# Designing a nanobody for a partly oily, partly charged surface

How do you cover exposed hydrophobic side chains without burying the charges beside them unpaired? This site on a bacterial response regulatory domain-containing protein poses that problem. It is largely helical, with leucine, methionine and tyrosine lying among glutamates and an arginine.

Target sequence: MKRIIILNEDLETQMRMYLALSTRYKVEIAEDEAMLMRMIRRKKPRLIFLDGEYSGYAREGKSITKTVRKIKKKYNELHVIAVLNSHANKETNSDHVLYHPVNEKDVRDAVQSLLELSPLTF

Starting nanobody: EVQLQASGGGLVQPGGSLRLSCAASGITLSDYFMSWYRQAPGKQREVVATIFDPDSIYYQDSVEGRFTISRDMAKNTVYLQMNSLKPEDTAVYFCNAIRLGGPINEYWGQGTQVTVSS

Modelled complex:
Amino acid sequence: MKRIIILNEDLETQMRMYLALSTRYKVEIAEDEAMLMRMIRRKKPRLIFLDGEYSGYAREGKSITKTVRKIKKKYNELHVIAVLNSHANKETNSDHVLYHPVNEKDVRDAVQSLLELSPLTF
Amino acid sequence: EVQLQASGGGLVQPGGSLRLSCAASGITLSDYFMSWYRQAPGKQREVVATIFDPDSIYYQDSVEGRFTISRDMAKNTVYLQMNSLKPEDTAVYFCNAIRLGGPINEYWGQGTQVTVSS
């Protein structure tokens, strides 16, 4: 199964995303950026979710946009979905954007469009 | 050692009721999403209901309003009260415990058969 890693600190969001994806994908949770980066290197996922409410982005010089840029520069074939607050006003340069609160259909559809319908994977 | 002991299955007529129990040992329920899954012959296993706490409960559409998931923290036990049973509810029912947040820990109980038949 293709591997997906979710950077998210909210258990309710984690559970909804896990239930949406776990029948088709190997889903794993990273609770911080350091864990996420180790998991990307070691496990070579096909897709990651980055949560814009991740507490590490509140620190000076940190942002989801910089994280996406760093990840895409090093892992250019890795798909990135950003999950943003509806009040967020950020450009992320991710492959897709979802908004809180997430629902299972939108999560599945976003992943399927990137992993199952991509012209590059044909 | 983690064990999930499911019980309470049986044969019941349409419209009847059953209560499934899942006694857990080796885990604390408050750290886990507790779920009931079911698998009918020739079908994939599907989630029926999930509970994390009283404010975080989910039901499959086909059972909402008929089934109630609950837990007794003192007995470390999860229940599925199944009312207004239909033949399509016939399946093996499984208890599941999953802890999210970093490394995923997932445990499955043995199945208990529920048969709804005239």

Every outcome here is a prediction drawn from computed structures of the two proteins together, and nothing is measured. Numbering runs sequentially along each chain, not by an antibody scheme. All edits are to the binder, and each mutant is compared with the baseline, the best design up to that point.

## 1. Positions 52, 98 and 99

Binder I98 in CDR3 rests on target Y18, while F52 in CDR2 and R99 make no lasting contact. What follows from F to L at position 52, I to V at 98 and R to K at 99?

Result: The mutant is predicted to improve binding and becomes the baseline. L52 meets target L11, E12 and M15, V98 keeps target Y18, and K99 stays uninvolved. Added hydrophobic coverage may help, though no edit is isolated.

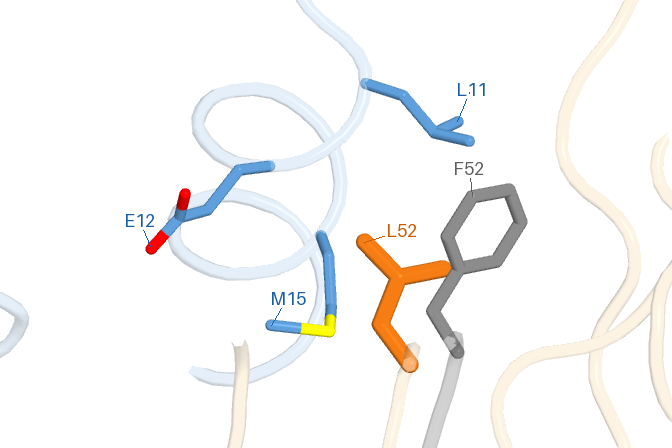
F to L at position 52 near target L11, E12 and M15, with the old side chain gray, the new one orange and target residues blue. Throughout, dashed lines are the polar contacts of just the one model drawn; the discussion ignores those that don't recur across predictions.

## 2. Positions 56, 98 and 104

Binder S56 grazes target E12, V98 touches target Y18, and I104 spans target Y18 and I29. How does the design take S to A at position 56, V to A at 98 and I to D at 104?

Result: The calculation strongly disfavors it and finds no reliable binding arrangement. Trimming one hydrophobic neighbor of target Y18 and charging another probably leaves that ring poorly covered.

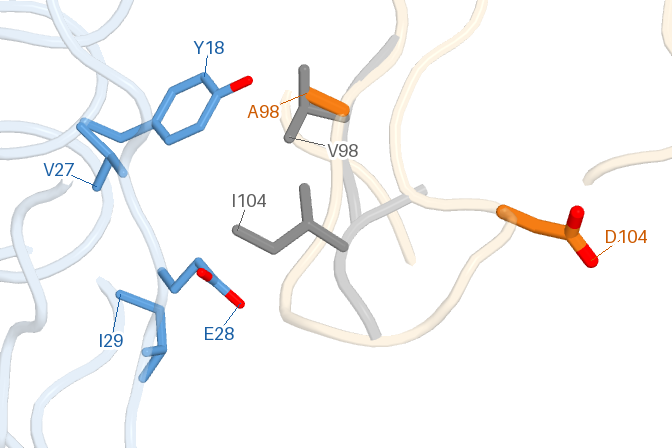
I to D at position 104 and V to A at 98, overlaid on the baseline pose near target Y18 and I29.

## 3. Positions 58, 104 and 106

Binder Y58 hydrogen-bonds to target E12 and R16, I104 contacts target Y18 and I29, and E106 hydrogen-bonds to target Y18. What about Y to W at position 58, I to Y at 104 and E to F at 106?

Result: Binding is predicted to be greatly impaired, with no trustworthy complex. The larger rings may crowd the interface, and phenylalanine cannot replace glutamate's hydrogen bond.

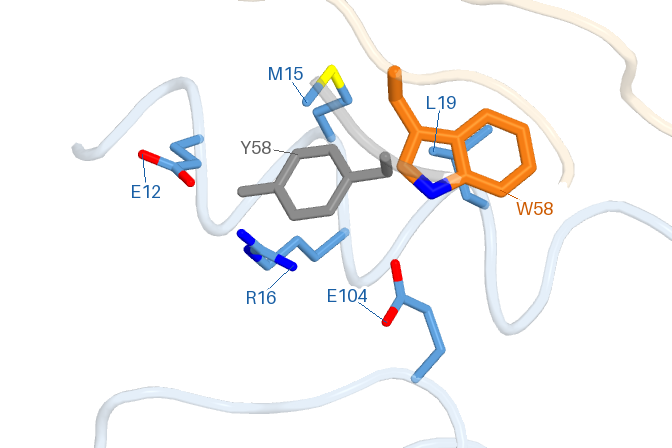
Y to W at position 58 near target E12, M15, R16 and L19.

## 4. Positions 34 and 53

Neither binder M34 in CDR1 nor D53 in CDR2 holds a steady contact. Do M to P at position 34 and D to S at 53 matter?

Result: The calculation favors the pair, and both enter the baseline. S53 brushes target E12, P34 stays off the target, and binder V47 now reaches target L19. Removing a negative charge near target E12 may ease repulsion, while proline may shape CDR1.

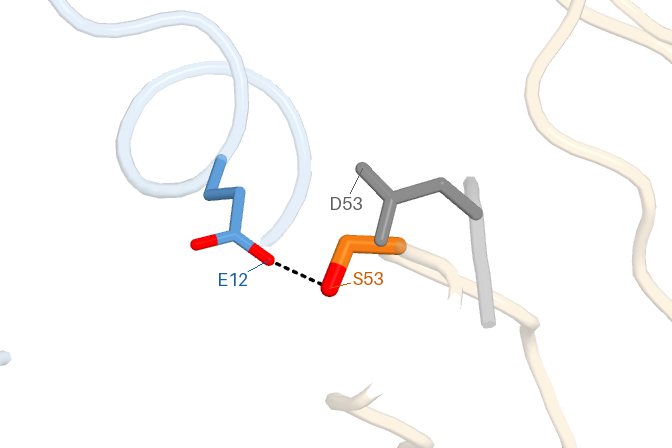
D to S at position 53 beside target E12.

## 5. Positions 53, 100 and 106

Binder S53 skims target E12, L100 lies against target Q14, M15 and Y18, and E106 hydrogen-bonds to that tyrosine. What comes of S to H at position 53, L to S at 100 and E to A at 106?

Result: The mutant is heavily disfavored, and its placement is uncertain. Serine and alanine likely remove both nonpolar cover and a polar partner from target Y18.

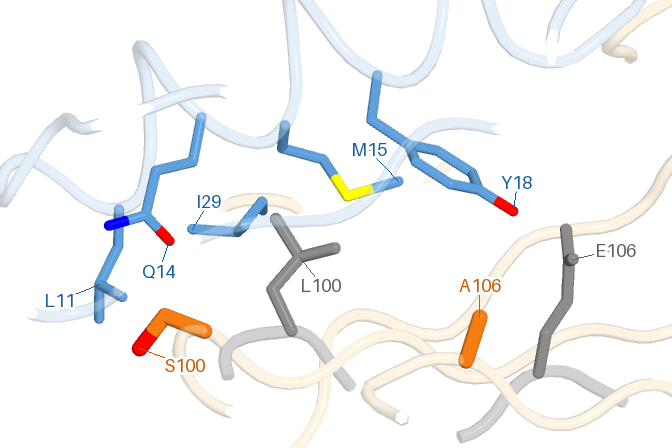
L to S at position 100 and E to A at 106 near target Q14, M15 and Y18.

## 6. Positions 35 and 53

Binder S35 lightly touches target M15 and L19, as S53 does target E12. What do S to I at position 35 and S to N at 53 bring?

Result: They are predicted to impair binding sharply. I35 presses on target M15 and L19 and N53 hydrogen-bonds to target E12, but binder V98 loses target M15. Extra bulk at 35 may displace useful neighbors.

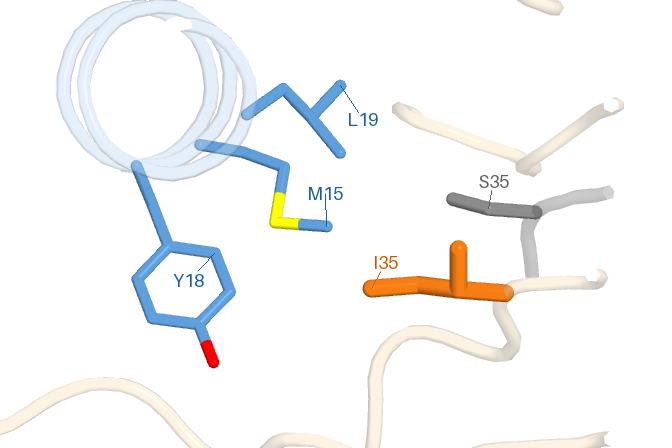
S to I at position 35 near target M15, Y18 and L19.

## 7. Positions 53, 101 and 104

Binder S53 borders target E12, G101 grazes target I29 and E31, and I104 touches target Y18 and I29. How do S to D at position 53, G to N at 101 and I to L at 104 fare?

Result: The calculation disfavors them by a wide margin and settles on no dependable pose. Aspartate returns a charge near target E12, and the other edits may reshape CDR3, but the cause is unresolved.

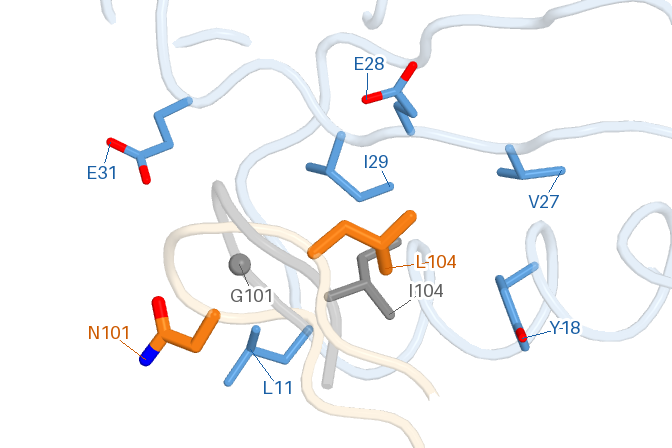
I to L at position 104 and G to N at 101 near target Y18, I29 and E31.

## 8. Positions 33, 52 and 58

Binder F33 covers target L11 and M15, L52 meets target E12, M15 and R16, and Y58 now contacts target L19 and E104. What happens with F to A at position 33, L to D at 52 and Y to D at 58?

Result: Predicted binding is severely impaired, and no credible complex emerges. The edits strip away hydrophobic surface and probably bring acids close to the target's glutamates.

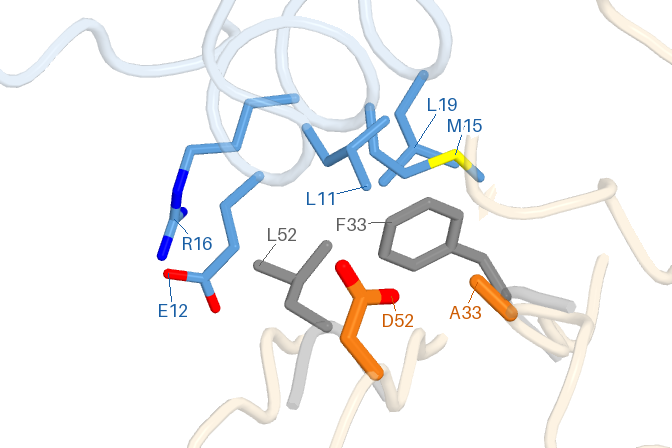
L to D at position 52 and F to A at 33, overlaid on the baseline pose near target L11, E12, M15 and R16.

## 9. Positions 35, 100 and 104

Binder S35 skims target M15 and L19, L100 covers target Q14, M15 and Y18, and I104 meets target Y18 and I29. What of S to F at position 35, L to V at 100 and I to G at 104?

Result: This mutant is strongly disfavored. F35 reaches target Y18 and L19, V100 trades target M15 and Y18 for I29 and E31, and G104 loses touch. New hydrogen bonds appear elsewhere, but the apparent shift seems to cost more than they return.

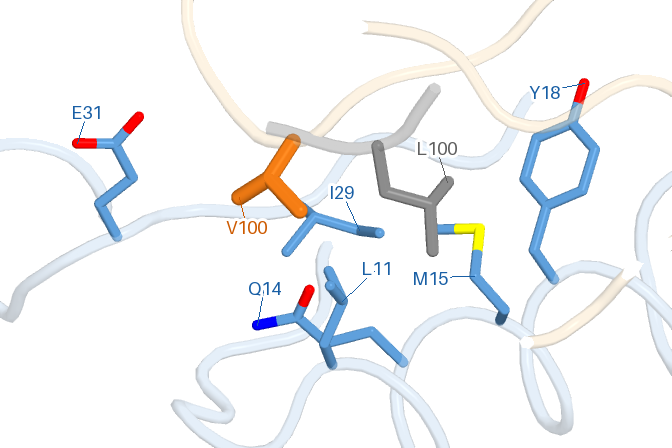
L to V at position 100 near target Q14, M15, Y18, I29 and E31.

## 10. Positions 33, 53 and 56

Binder F33 rests on target L11 and M15, S53 brushes target E12, and S56 hydrogen-bonds to target R16. How does the interface respond to F to I at position 33, S to Q at 53 and S to N at 56?

Result: A large impairment is predicted. I33 keeps only target M15, Q53 grazes target L11, and N56 bonds to target E12 instead of R16. Binder L52 also loses target E12 and R16, suggesting that CDR2 sits less snugly.

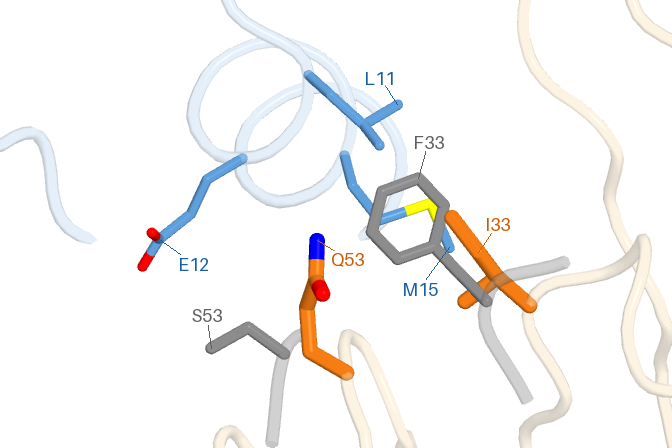
F to I at position 33 and S to Q at 53 near target L11, E12 and M15.

## 11. Positions 50 and 53

In CDR2, binder T50 lies against target L19 and S53 borders target E12. What is the effect of T to E at position 50 and S to Q at 53?

Result: The pair is sharply disfavored, with no convincing pose. Burying a carboxylate against leucine would be costly, although glutamine may contribute too.

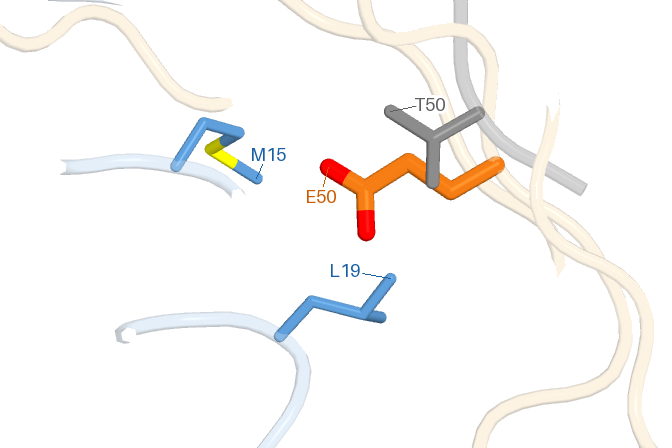
T to E at position 50 near target M15 and L19.

## 12. Positions 33 and 100

Binder F33 and L100 share target M15, with F33 also on target L11 and L100 on target Q14 and Y18. What do F to W at position 33 and L to Y at 100 do?

Result: They are predicted to impair binding greatly, leaving the arrangement in doubt. Both enlarged side chains may be competing for space around the methionine.

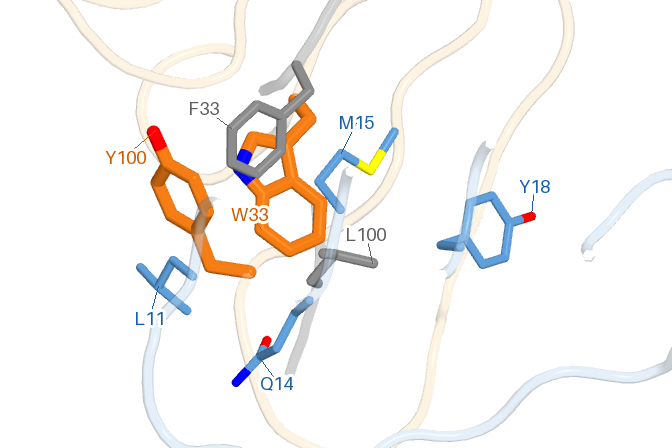
F to W at position 33 and L to Y at 100 near target L11, Q14, M15 and Y18.

## 13. Positions 52, 98 and 102

Binder L52 contacts target E12, M15 and R16, V98 touches target M15 and Y18, and G102 makes a backbone hydrogen bond to target E31. What about L to F at position 52, V to L at 98 and G to Y at 102?

Result: The calculation weighs heavily against this mutant. F52 adds target L19, L98 keeps its partners, and Y102 exchanges the hydrogen bond for contact with target M35. Binder V47 slips off target L19, but the contacts do not clearly explain so large a drop.

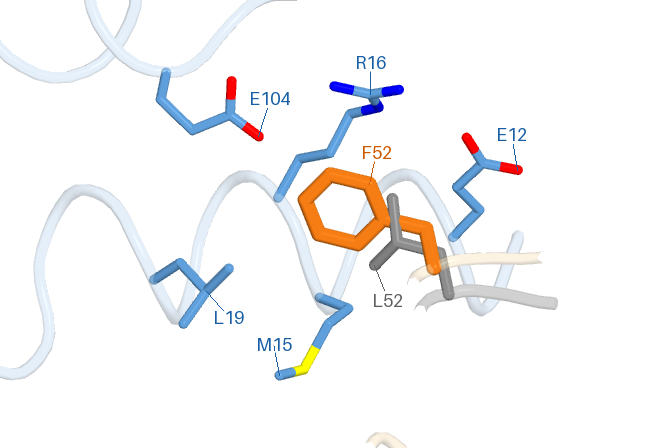
L to F at position 52 near target E12, M15, R16 and L19.

## 14. Positions 100 and 101

Binder L100 sits on target Q14, M15 and Y18, and G101 skims target I29 and E31. Where do L to K at position 100 and G to A at 101 lead?

Result: Predicted binding is badly impaired. Both new residues merely graze target L11. Lysine's charge probably suits the leucine's nonpolar seat poorly, and alanine may restrict the loop.

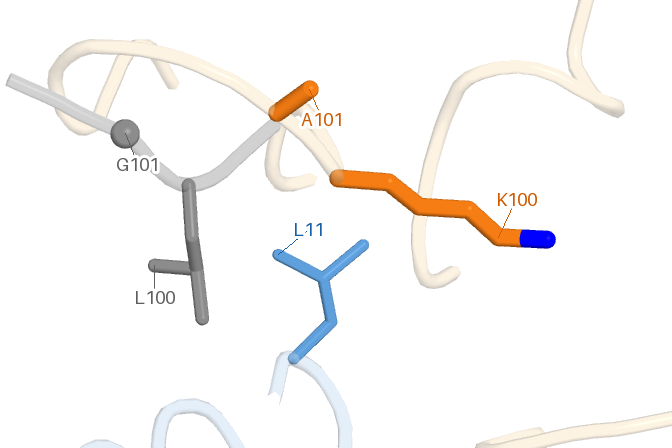
L to K at position 100 and G to A at 101 near target L11, with the old binder overlaid on the new pose.

## 15. Positions 33, 35 and 104

Binder F33 covers target L11 and M15, S35 brushes target M15 and L19, and I104 touches target Y18 and I29. How do F to Y at position 33, S to T at 35 and I to V at 104 compare?

Result: They are strongly disfavored. Y33 adds a hydrogen bond to the backbone of target L11, T35 changes little, and V104 keeps only target Y18. Binder E106 no longer nestles against that ring, yet these small shifts hardly account for the penalty.

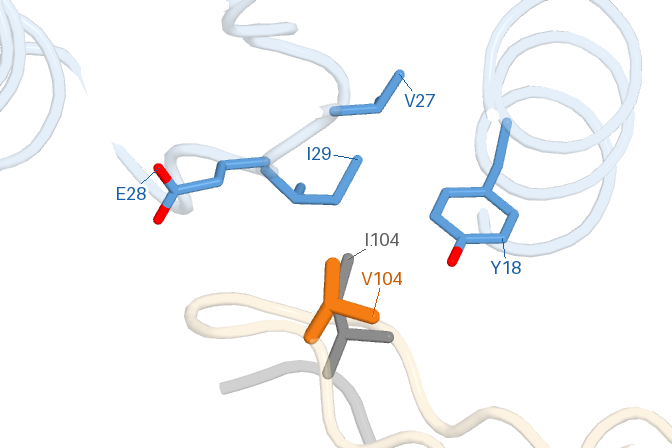
I to V at position 104 near target Y18 and I29.

## 16. Positions 29, 102 and 103

Binder G102 hydrogen-bonds through its backbone to target E31, while L29 and P103 have no lasting target partner. What results from L to I at position 29, G to P at 102 and P to I at 103?

Result: Binding is predicted to improve, and all three edits join the baseline. P102 lies against target E31 and M35, the new isoleucines stay off the target, and binder I104 releases target I29. Moving the proline may set CDR3 in a useful shape, though the credit cannot be divided.

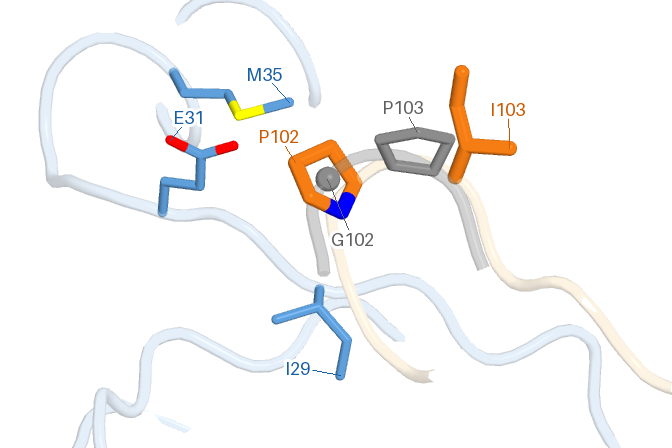
G to P at position 102 and P to I at 103 near target I29, E31 and M35.

## 17. Positions 52, 53 and 100

Binder L52 meets target E12, M15 and R16, S53 grazes target E12, and L100 covers target Q14, M15 and Y18. What follows from L to F at position 52, S to N at 53 and L to I at 100?

Result: Predicted binding is essentially unchanged, so the baseline stays. F52 adds target L19, N53 hydrogen-bonds to target E12, and I100 adds target L11, while binder Y58 loses target E104. This tolerance suggests that I35 drove the penalty in mutant 6, and the CDR3 edits that in mutant 13, although the baseline has since changed.

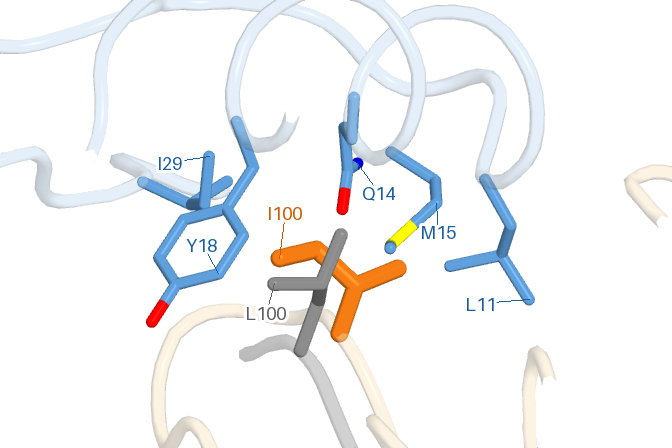
L to I at position 100 near target L11, Q14, M15 and Y18.

## 18. Positions 58 and 100

Binder Y58 rests on target L19 and E104, and L100 on target Q14, M15 and Y18. How do Y to V at position 58 and L to N at 100 fare?

Result: The calculation strongly disfavors them. V58 only skims target R16 and E104, N100 hydrogen-bonds to target Q14, and binder V98 loses target Y18. The new bond apparently cannot repay the lost hydrophobic cover.

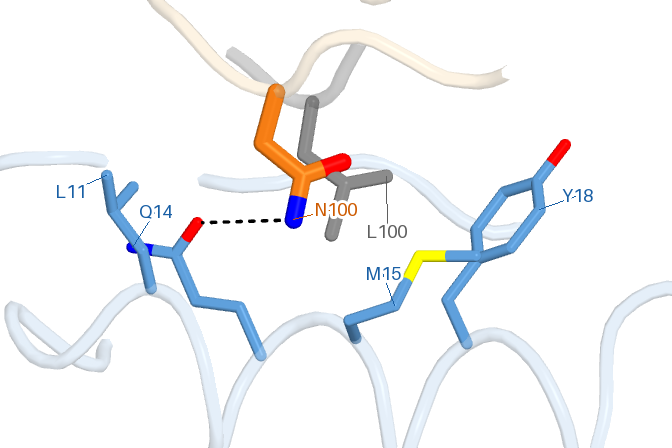
L to N at position 100 near target Q14, M15 and Y18.

## 19. Positions 34 and 106

Binder P34 has no steady target contact, while E106 lies against target Y18 and hydrogen-bonds to it. What do P to L at position 34 and E to D at 106 change?

Result: They are predicted to impair binding and are not kept. D106 preserves both interactions and L34 stays off the target, but binder V47 loses target L19 and L52 loses target E12 and R16. Proline may help position those residues indirectly, though the shorter acid could also shift the binder.

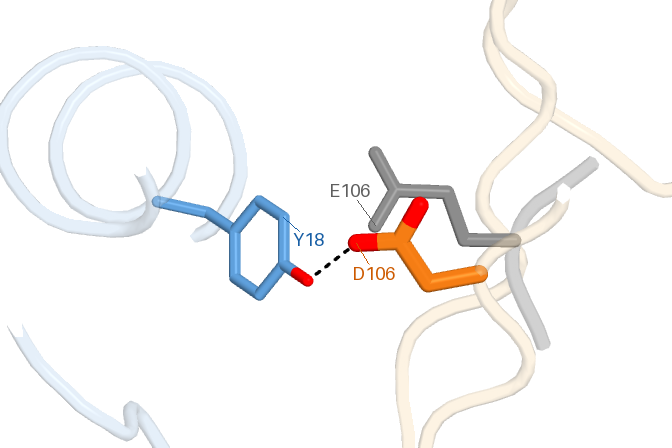
E to D at position 106 beside target Y18.

## What this target wants

The best design is mutant 16, which also carries the edits of mutants 1 and 4. It is predicted to bind far better than the start, with a confidently modeled interface.

Final nanobody: EVQLQASGGGLVQPGGSLRLSCAASGITISDYFPSWYRQAPGKQREVVATILSPDSIYYQDSVEGRFTISRDMAKNTVYLQMNSLKPEDTAVYFCNAVKLGPIINEYWGQGTQVTVSS

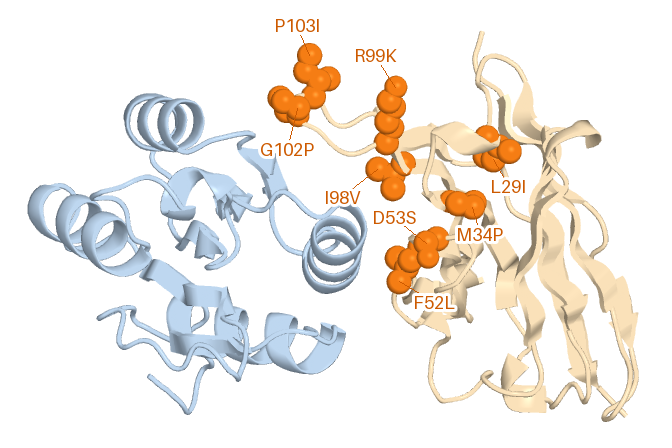
The whole final complex, with the target pale blue, the binder pale orange and side chains that differ from the start as orange spheres.

The predictions favor closely fitted nonpolar cover over target L11, M15, Y18 and L19. Binder F33, L52, V98 and L100 surround target M15, with phenylalanine at 52 and isoleucine at 100 tolerated in combination. Binder V47, T50 and Y58 cover target L19, and I104 joins V98 and L100 on target Y18.

Around this core, the favored design uses binder S56 to hydrogen-bond with target E12 and R16, and E106 with target Y18. It keeps serine at 35, a neutral residue at 53, glycine at 101, and prolines at 34 and 102, the latter against target E31 and M35.

The calculation disfavors mutants that put charges at binder positions 50, 52, 58, 100 or 104, enlarge position 35, or swap hydrophobic cover for a hydrogen bond. Because the edits come in groups, these position-by-position preferences remain inferences.